Client: My target is a response regulator from Planctomycetota, possibly just one domain of it, and my binder is an antibody Fv. Where does it sit?

Target: MNNILIVDDECQIREVIKFFLEKQGYRIFEASNGFKAIELCKLNEFDAVIADIYMPGMDGIKFIEELLKFSPKTKVIAISGGEQCHFFSSGLPLASAMHRGALYSLKKPINMEELLNIIKEIVVSES

Starting design: VH: QVQLQQPGAELVKPGASVKLSCKASGYSFLFSSMHWVKQRPGHGLEWIGEIHLRSGFTNYNEKIQKKATLTADKSSSTAFMQLSSLTSEDSAVYYCARLNRVRLDYVWGAGTTVTVSS VL: DILLTQSPAILSVSPGERVSFSCRASQSVYLYLHWYQQRTNGSPRLLIKYVNDLMSGIPSRFSGSGSGTDFTLSINSVESEDIANYYCQQTYSSPLTFGSGTKLEIK

Folding the sequences together gives this model.
């Protein structure tokens, strides 16, 4: 059983993703903010973490930065508004983390088949 | 398993440019980055930079005078490093190393020996 | 930039002895510390990723440990095939950096 954490402040988005992924056999955990997400990641090992980085207050970016300090092997799927170039052109520590290979990105609106394909890639290589 | 093919040697004149290739064999790696490392005789390993193969994003070692330009051709699974304005200090072995983002490990090429000689 | 200091520059040991290689980072690299072996005229070979994760095909006599800024690579019973240079590498912060290396010699 593979454990997946969804971090997004919009519960409707989390519900849609959770429903889709649970039907595929994944166990889903949820967090509405980065502080709760860090607590969960310290208590659980997740095979993937899906995080909205454009949550108010840059909470998603801070969460990803903190997570990768203590859990470098955790795969993070960042949900963005399609502004991947901003990650690369900024001096943010997150841009550096994206080049270490632990960070994947998807842009909104979320294509559920694309999301599933990324997760399957991660899970197959881990087993 | 990914294997990286690099030409064995390049002989170039001072002031010229050279374009080094690194061809990946095996299946496609959409979530990979290619790193380049320089090793001069009697010196350690020096990271030059990386290119993210999906996005084309590059990140260079800012502490070194920029001599390198990294590019990639997705259709041929080949990454390139162009070195410009060559001097004798650029004589070195140049390695490519592909980060496998799923396994979180590197696969290294055998290196290309670049000799800058009049 | 994160400086990785490896000491000593040369280790000379007898076959069968235990040897340890030291790598100290100028600031925390968390778990983003890796070890490489490079034999004469060979390319670098990744031995251990993320402090202590031994790569497939690497003999079990190799192990890694450490925390914070201090890291150790160990060979519990050195063999003649282990003659090489050993480098640590950090991948936490750009630019990625390597240590200066430690050469292992067998008496």
């Amino acid at each position: 059983m593979n454990n997946i954490l969804i971090v997004d402040d919009e519960c409707q988005i989390r519900e849609v993703i959770k429903f889709f992924l649970e039907k595929q056999g994944y166990r889903i955990f949820e967090a509405s903010n980065g502080f709760k997400a860090i607590e969960l990641c310290k208590l659980n090992e997740f095979d993937a973490v899906i995080a909205d980085i454009y949550m108010p207050g840059m909470d998603g970016i801070k969460f990803i930065e903190e997570l990768l300090k203590f859990s470098p092997k955790t795969k993070v799927i960042a949900i963005s508004g399609g502004e991947q170039c901003h990650f690369f052109s900024s001096g943010l520590p997150l841009a550096s983390a994206m080049h270490r290979g632990a960070l994947y990105s998807l842009k909104k609106p979320i294509n559920m088949e694309e999301l599933l394909n990324i997760i399957k890639e991660i899970v197959v290589s881990e087993s | 398993q990914v294997q990286l093919q690099q030409p064995g040697a390049e002989l170039v004149k001072p002031g010229a440019s050279v374009k080094l290739s690194c061809k990946a064999s095996g299946y496609s790696f959409l979530f990979s980055s290619m790193h380049w490392v320089k090793q001069r005789p009697g010196h350690g390993l020096e990271w030059i930079g990386e290119i993210h193969l999906r996005s084309g994003f590059t990140n260079y070692n800012e502490k070194i005078q920029k001599k390198a330009t990294l590019t990639a051709d997705k259709s041929s699974s080949t990454a390139f490093m162009q070195l410009s304005s060559l001097t004798s200090e650029d004589s070195a072995v140049y390695y490519c190393a592909r980060l496998n983002r799923v396994r979180l490990d590197y696969v290294w090429g055998a290196g290309t020996t670049v000799t800058v000689s009049s | 930039d994160i400086l990785l200091t490896q000491s000593p520059a040369i280790l000379s040991v007898s076959p069968g002895e235990r040897v340890s290689f030291s790598c100290r980072a100028s600031q925390s690299v968390y778990l983003y510390l890796h070890w490489y072996q490079q034999r004469t005229n060979g390319s670098p070979r990744l031995l251990i990723k993320y402090v202590n994760d031994l790569m497939s095909g690497i003999p079990s006599r190799f192990s890694g440990s450490g925390s914070g800024t201090d890291f150790t690579l160990s060979i519990n019973s050195v063999e003649s095939e282990d003659i090489a240079n050993y480098y640590c590498q950090q991948t936490y912060s750009s630019p990625l950096t390597f240590g200066s290396g430690t050469k292992l010699e067998i008496k």

Consultant: It covers a patch of helices, strands and loops. Numbering sequentially along each chain, VL meets the target from Leu68 to Lys73 and at Arg100, while VH reaches target Lys75, Phe88, Ser125 and the stretch from His99 to Tyr104. These structures and binding changes are computer predictions rather than observations. Each trial is judged against the template, the best design so far.

Client: What does VL Thr91→Arg do in CDR-L3?

Consultant: It brings a large predicted loss. The threonine only grazes target Arg100, and the variant has no reliable pose. A long, positive side chain may crowd or repel that arginine.

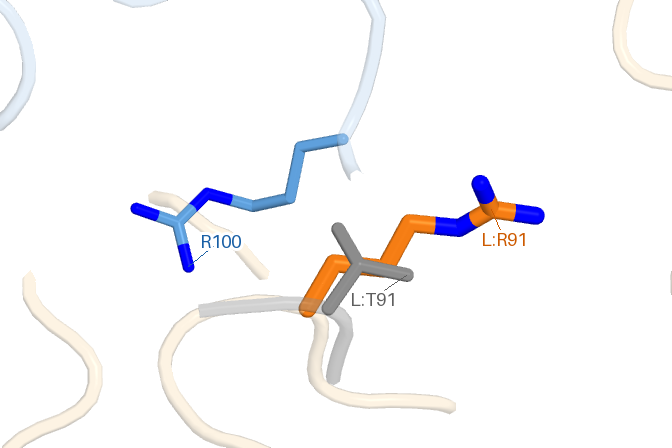
VL Thr91→Arg beside target Arg100, with the old side chain gray, the new one orange and the target blue. Here and below, any dashes link polar atoms that lie close in one sampled model; the text follows the consensus of the predictions, so the two can differ.

Client: And VL Leu31→Phe in CDR-L1?

Consultant: Computed binding goes down sharply. The leucine rests against target Phe70 and Pro72. The variant's placement is uncertain, but a larger, rigid ring may fit poorly there.

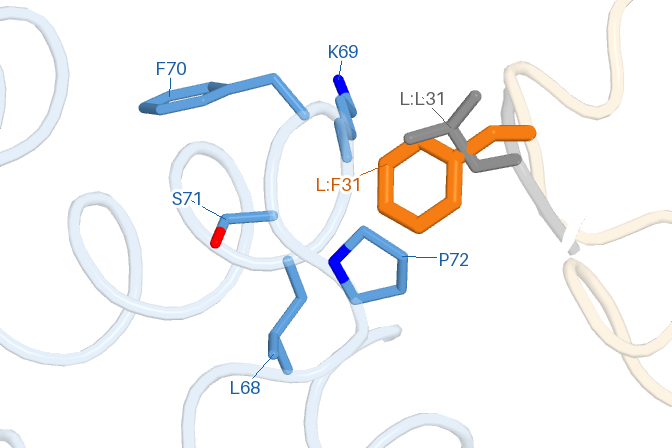
VL Leu31→Phe near target Phe70 and Pro72.

Client: What about VH Leu104→Val in CDR-H3 with VL Tyr30→Leu in CDR-L1?

Consultant: The pair is expected to hurt badly. The original residues lie against target Lys73 and Lys69, respectively. Smaller replacements might fall short of those lysines, but no dependable pose emerges, and neither edit can be blamed alone.

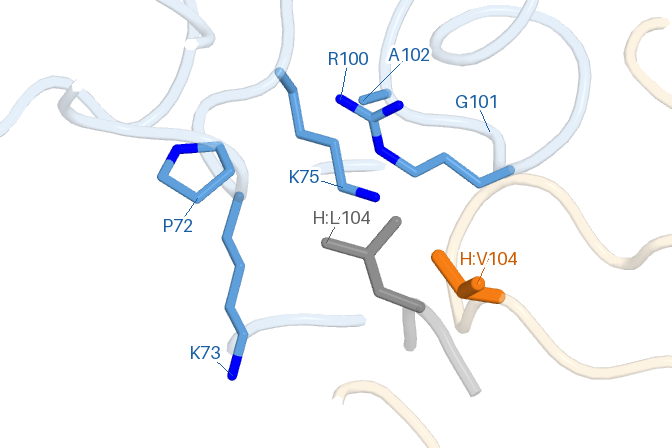
VH Leu104→Val with target Lys73 and Lys75.

Client: How does VL Tyr50→Gln fare in CDR-L2?

Consultant: It is expected to be a much weaker binder. The tyrosine covers target Pro72 and Lys73, while glutamine's contacts are unresolved. Aromatic rings pack well against proline and lysine's carbon chain, so losing the ring plausibly matters.

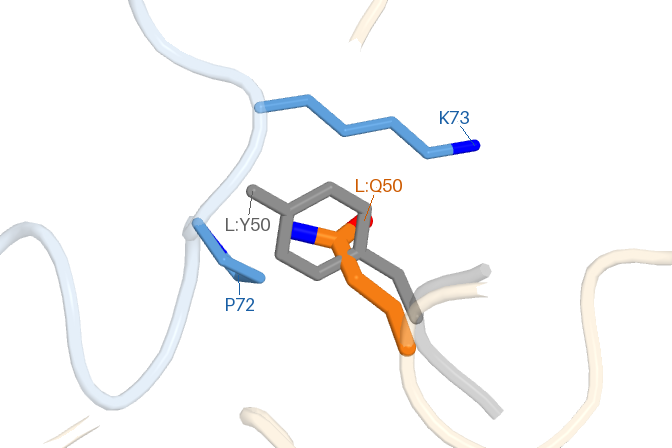
VL Tyr50→Gln beside target Pro72 and Lys73.

Client: What happens with VH Leu104→Glu?

Consultant: The predicted effect is strongly negative. Leucine touches target Lys73, and an acid could in principle pair with a lysine. Yet the variant cannot be placed with confidence, so the contacts leave this unexplained.

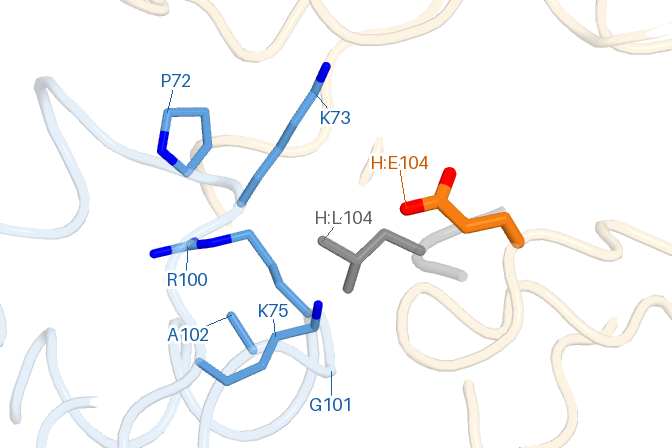
VH Leu104→Glu near target Lys73, Lys75 and Arg100.

Client: And VH Leu104→Tyr together with VL Tyr50→Lys?

Consultant: That trial gives a large predicted loss. Both original residues contact target Lys73, and the new arrangement is unclear. Added bulk in VH or like charges meeting at VL could each contribute.

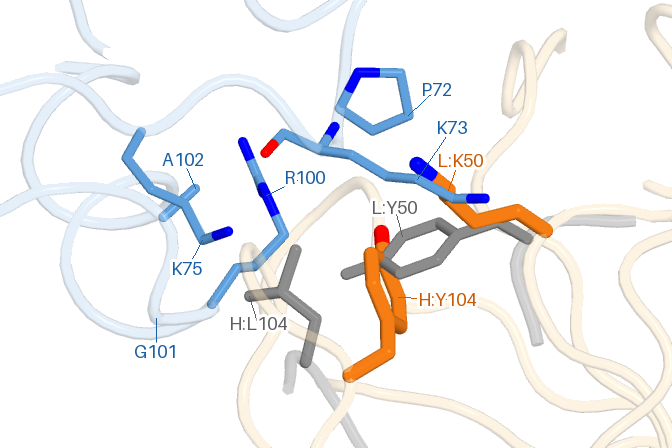
VH Leu104→Tyr and VL Tyr50→Lys around target Pro72 and Lys73.

Client: What about VH Phe57→Ser in CDR-H2 with VH Arg101→Thr in CDR-H3?

Consultant: Computed binding goes far down. In the template, the phenylalanine meets target Phe88 and the arginine meets target Gly101. Shortening both probably removes contact surface, though there is no trustworthy pose to confirm it.

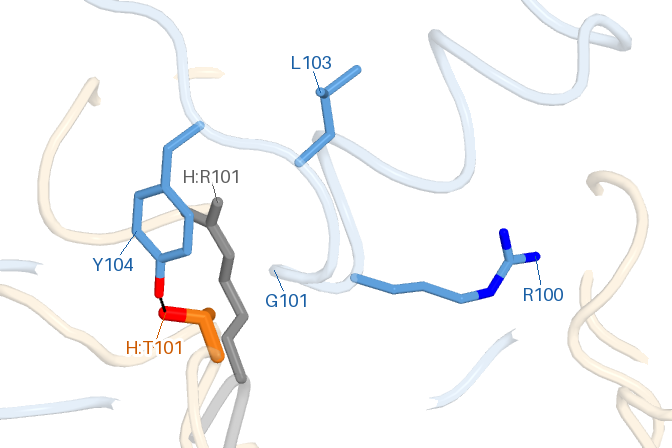
VH Arg101→Thr near target Gly101 and Leu103.

Client: How does VH Leu104→Arg compare?

Consultant: Predicted binding is about the same, so the template stays. Packing against target Lys73 gives way to a hydrogen bond with the backbone of target Pro72. The pose shifts, gaining contacts at target Leu103 and Ile118 and losing others at His99, Gly101 and Tyr104, which may balance out.

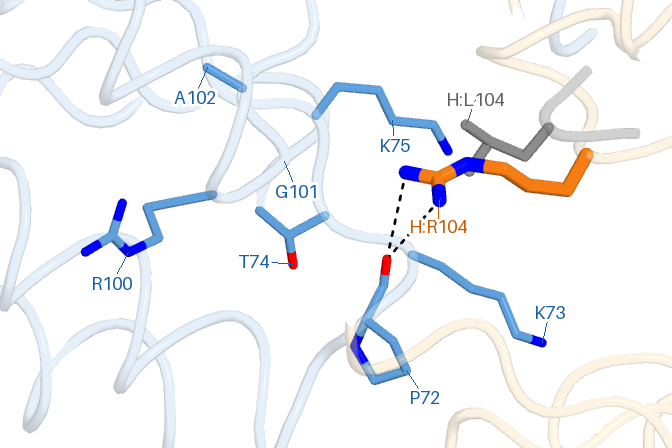
VH Leu104→Arg with target Pro72, Lys73 and Lys75.

Client: And VH Phe57→Glu with VL Tyr92→Asn in CDR-L3?

Consultant: Together they are expected to hurt greatly. The template has VH Phe57 against target Phe88 and the backbone of VL Tyr92 hydrogen-bonded to target Arg100. The variant has no convincing pose, and the loss of either ring could be responsible.

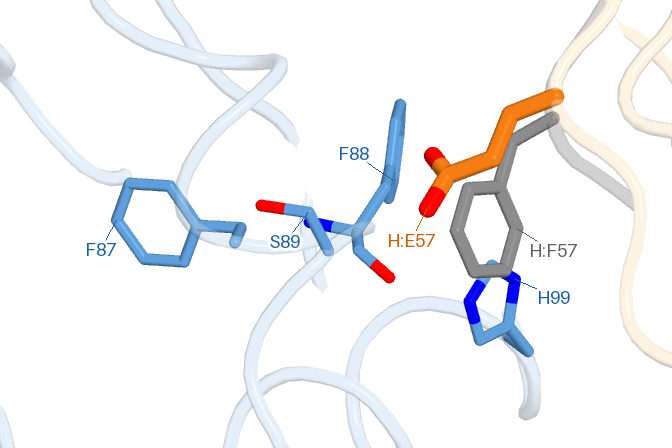
VH Phe57→Glu near target Phe88 and His99.

Client: What comes of VH Ser33→Ala in CDR-H1 plus VL Tyr50→His?

Consultant: A large predicted loss. The serine merely brushes target His99, whereas the tyrosine sits on target Pro72 and Lys73. That makes the smaller, more polar histidine a suspect, but the edits are not separated and the new contacts are uncertain.

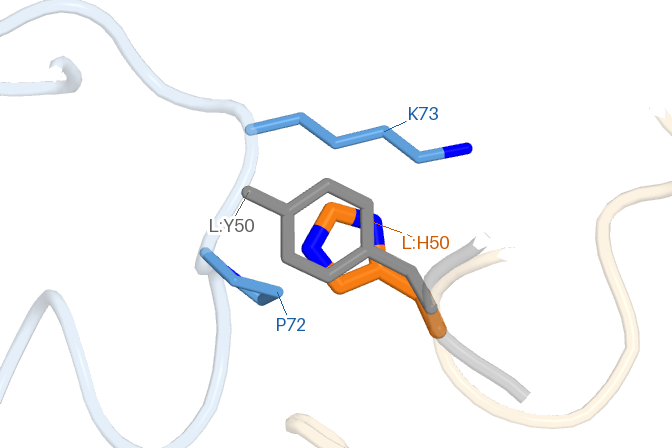
VL Tyr50→His next to target Pro72 and Lys73.

Client: And VL Tyr50→Arg by itself?

Consultant: The predicted effect is heavily negative. A positive charge replaces the ring on target Pro72 and Lys73, and no clear pose results. Repulsion may contribute, but neutral glutamine also fares poorly, so the missing tyrosine is the likelier common cause.

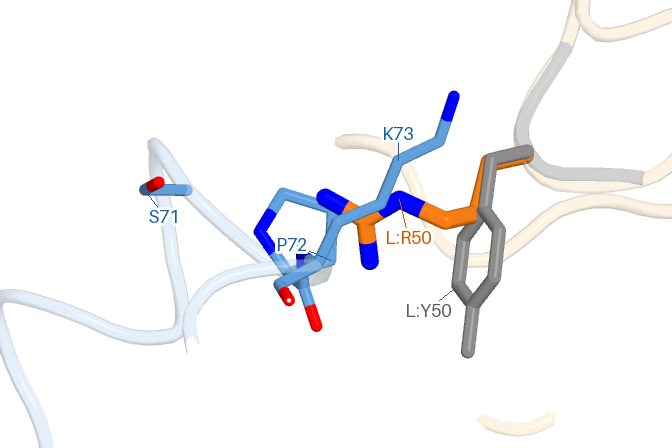
VL Tyr50→Arg with target Ser71, Pro72 and Lys73.

Client: What does VH Leu30→Arg do in CDR-H1?

Consultant: It gives a predicted gain and becomes the template. Leucine has no consistent contact, while arginine lies along target Tyr104, Ile118 and Glu121 and forms a salt bridge with that glutamate. Its length and charge both seem useful. The pose also shifts, bringing VH Phe31 onto target Leu103 and Ile118 and taking VH Glu50 off target His99.

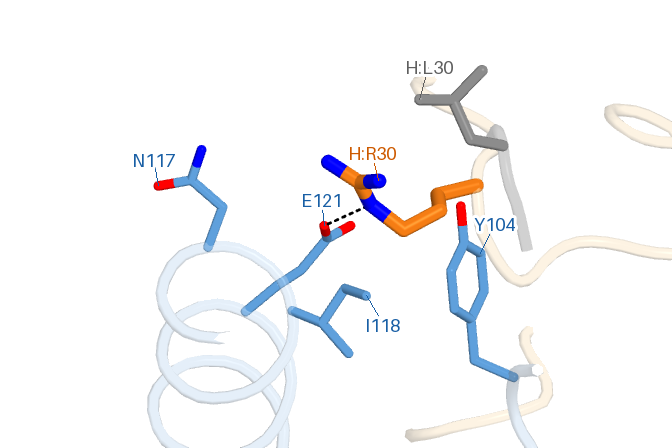
VH Leu30→Arg among target Tyr104, Ile118 and Glu121.

Client: On that template, what about VH Leu104→Asp?

Consultant: Computed binding goes up, and the edit is carried forward. Leucine's contact with target Lys73 is exchanged for a salt bridge to target Lys75. The backbone of VH Arg101 gains a hydrogen bond to Lys75 too, although VH Val102 loses some packing. Aspartate's shorter reach may suit this spot better than glutamate's, but their templates differ, so that remains tentative.

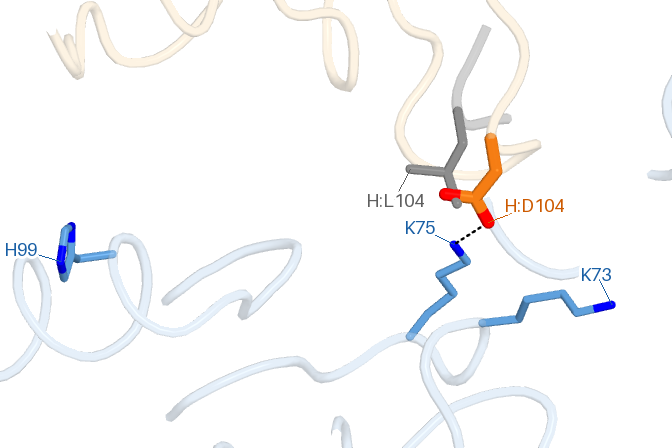
VH Leu104→Asp near target Lys73, Lys75 and His99.

Client: How about VH Tyr27→His in CDR-H1 with VH Arg101→Asn?

Consultant: That variant is expected to be a far weaker binder. The tyrosine has no steady partner, but the arginine residue hydrogen-bonds with target Lys75 and Leu103 and packs against the latter. Shortening it may be the cost, though a paired trial without a reliable pose cannot establish that.

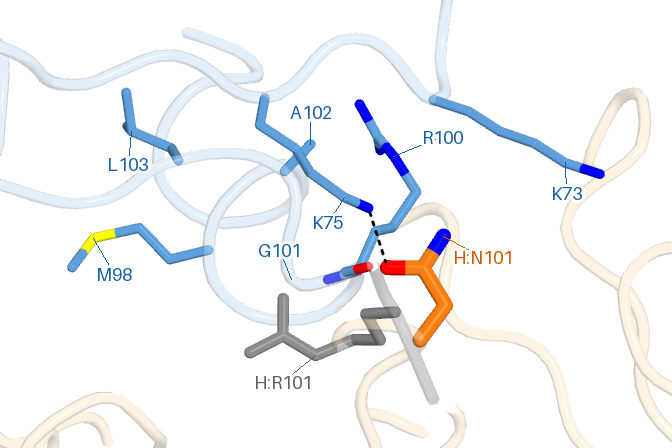
VH Arg101→Asn with target Lys75, Gly101 and Leu103.

Client: And VH Arg54→Asp in CDR-H2?

Consultant: Computed binding is essentially unchanged, and the edit is not kept. Arginine packs against target Tyr104 and hydrogen-bonds to it, while aspartate hardly reaches it. That contact appears dispensable, or is offset elsewhere.

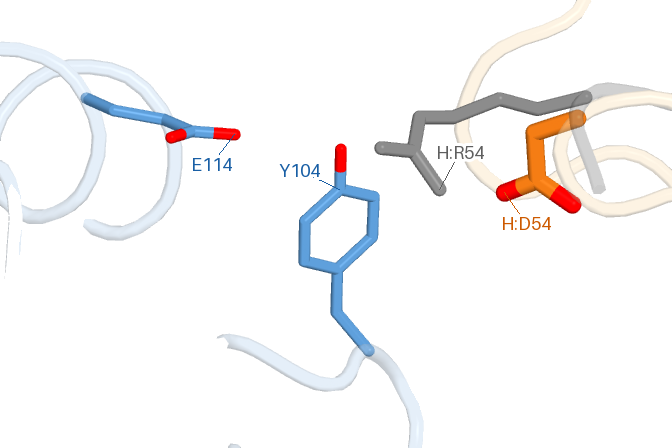
VH Arg54→Asp near target Tyr104 and Glu114.

Client: What if VH Arg54→Asp comes with VL Tyr32→Leu in CDR-L1?

Consultant: The combination is expected to help, and both edits enter the template. Leucine keeps the contact with target Pro72 but gives up tyrosine's packing and hydrogen bond at target Leu68. The aspartate now hydrogen-bonds to target Tyr104. In a shifted pose, VH Phe31, His52 and Phe57 pick up target Ile122, Met98 and Leu94, respectively, while VH Arg101 loses its hydrogen bonds to target Lys75 and Leu103.

Since the aspartate alone is neutral, the leucine seems to make the difference, perhaps by letting VH settle onto more hydrophobic surface. Whether it needs the aspartate is untested.

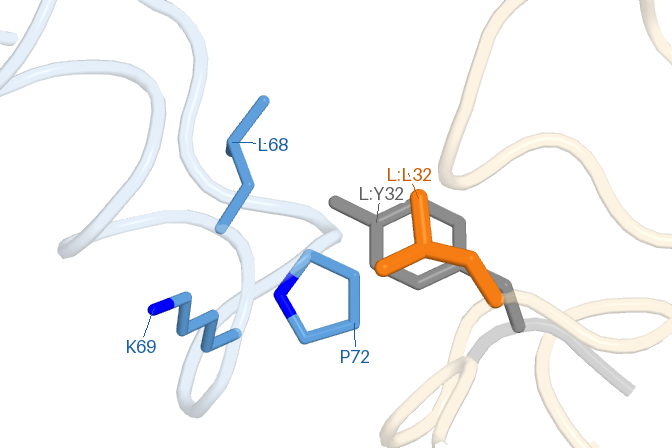
VL Tyr32→Leu beside target Leu68, Lys69 and Pro72.

Client: What about VH Phe31→Asn in CDR-H1 with VL Tyr30→Asp?

Consultant: Computed binding goes down steeply, so the template stands. The phenylalanine nestles among target Leu103, Tyr104, Ile118, Glu121 and Ile122, and the tyrosine leans on target Lys69. The variant adopts a different pose, with asparagine at target Lys73 and aspartate skimming target Phe29 and Glu30. Small polar groups probably cannot replace that packing, though each edit's share is unknown.

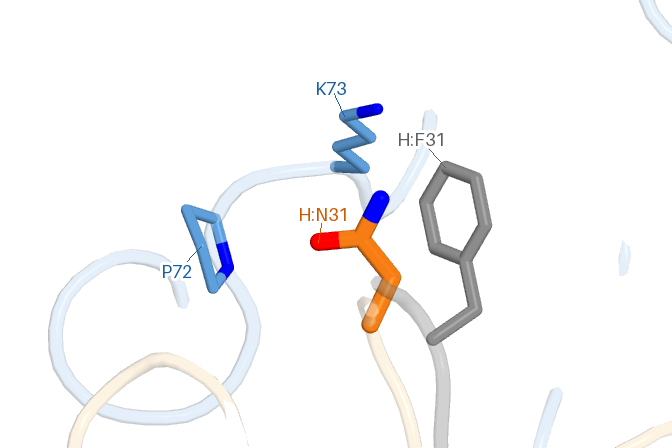
VH Phe31→Asn near target Pro72 and Lys73, with the old binder laid onto the new pose.

Client: Which design comes out best overall?

Consultant: The one carrying VH Leu30→Arg, VH Arg54→Asp, VH Leu104→Asp and VL Tyr32→Leu. It is expected to be a much stronger binder than the start, and its interface is confidently modelled.

Final design: VH: QVQLQQPGAELVKPGASVKLSCKASGYSFRFSSMHWVKQRPGHGLEWIGEIHLDSGFTNYNEKIQKKATLTADKSSSTAFMQLSSLTSEDSAVYYCARLNRVRDDYVWGAGTTVTVSS VL: DILLTQSPAILSVSPGERVSFSCRASQSVYLLLHWYQQRTNGSPRLLIKYVNDLMSGIPSRFSGSGSGTDFTLSINSVESEDIANYYCQQTYSSPLTFGSGTKLEIK

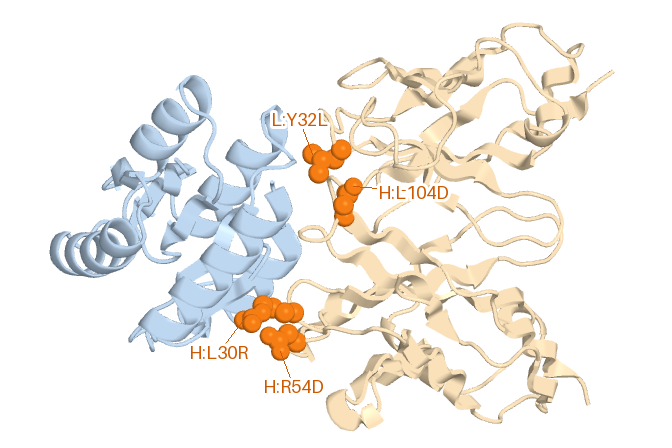
The whole final complex, with the target pale blue, the binder pale orange and the side chains that differ from the start as orange spheres.

Client: So what does this target want from a binder?

Consultant: The predictions favor aromatic packing with carefully placed charges around it. VH Phe31 covers the hydrophobic patch at target Leu103, Ile118 and Ile122, and VH Phe57 covers target Leu94, Ala95 and Met98. A long, positive side chain at VH position 30 reaches target Glu121, while VH Arg101 hydrogen-bonds to the target backbone. Aspartate is favored at VH position 104, although its salt bridge is not among the final contacts.

In VL, they favor Tyr50, Leu31 and, alongside VH Asp54, Leu32, all gathered around target Pro72. VL Asp53 pairs with target Lys73, and VL Tyr30 and Tyr92 rest on target Lys69.

They argue against replacing VL Tyr50, or putting phenylalanine at VL position 31, arginine at VL position 91 or glutamate at VH position 104. Small or polar substitutes for VH Phe31, Phe57 and Arg101 or VL Tyr30 and Tyr92 also look risky, though that evidence comes only from paired edits.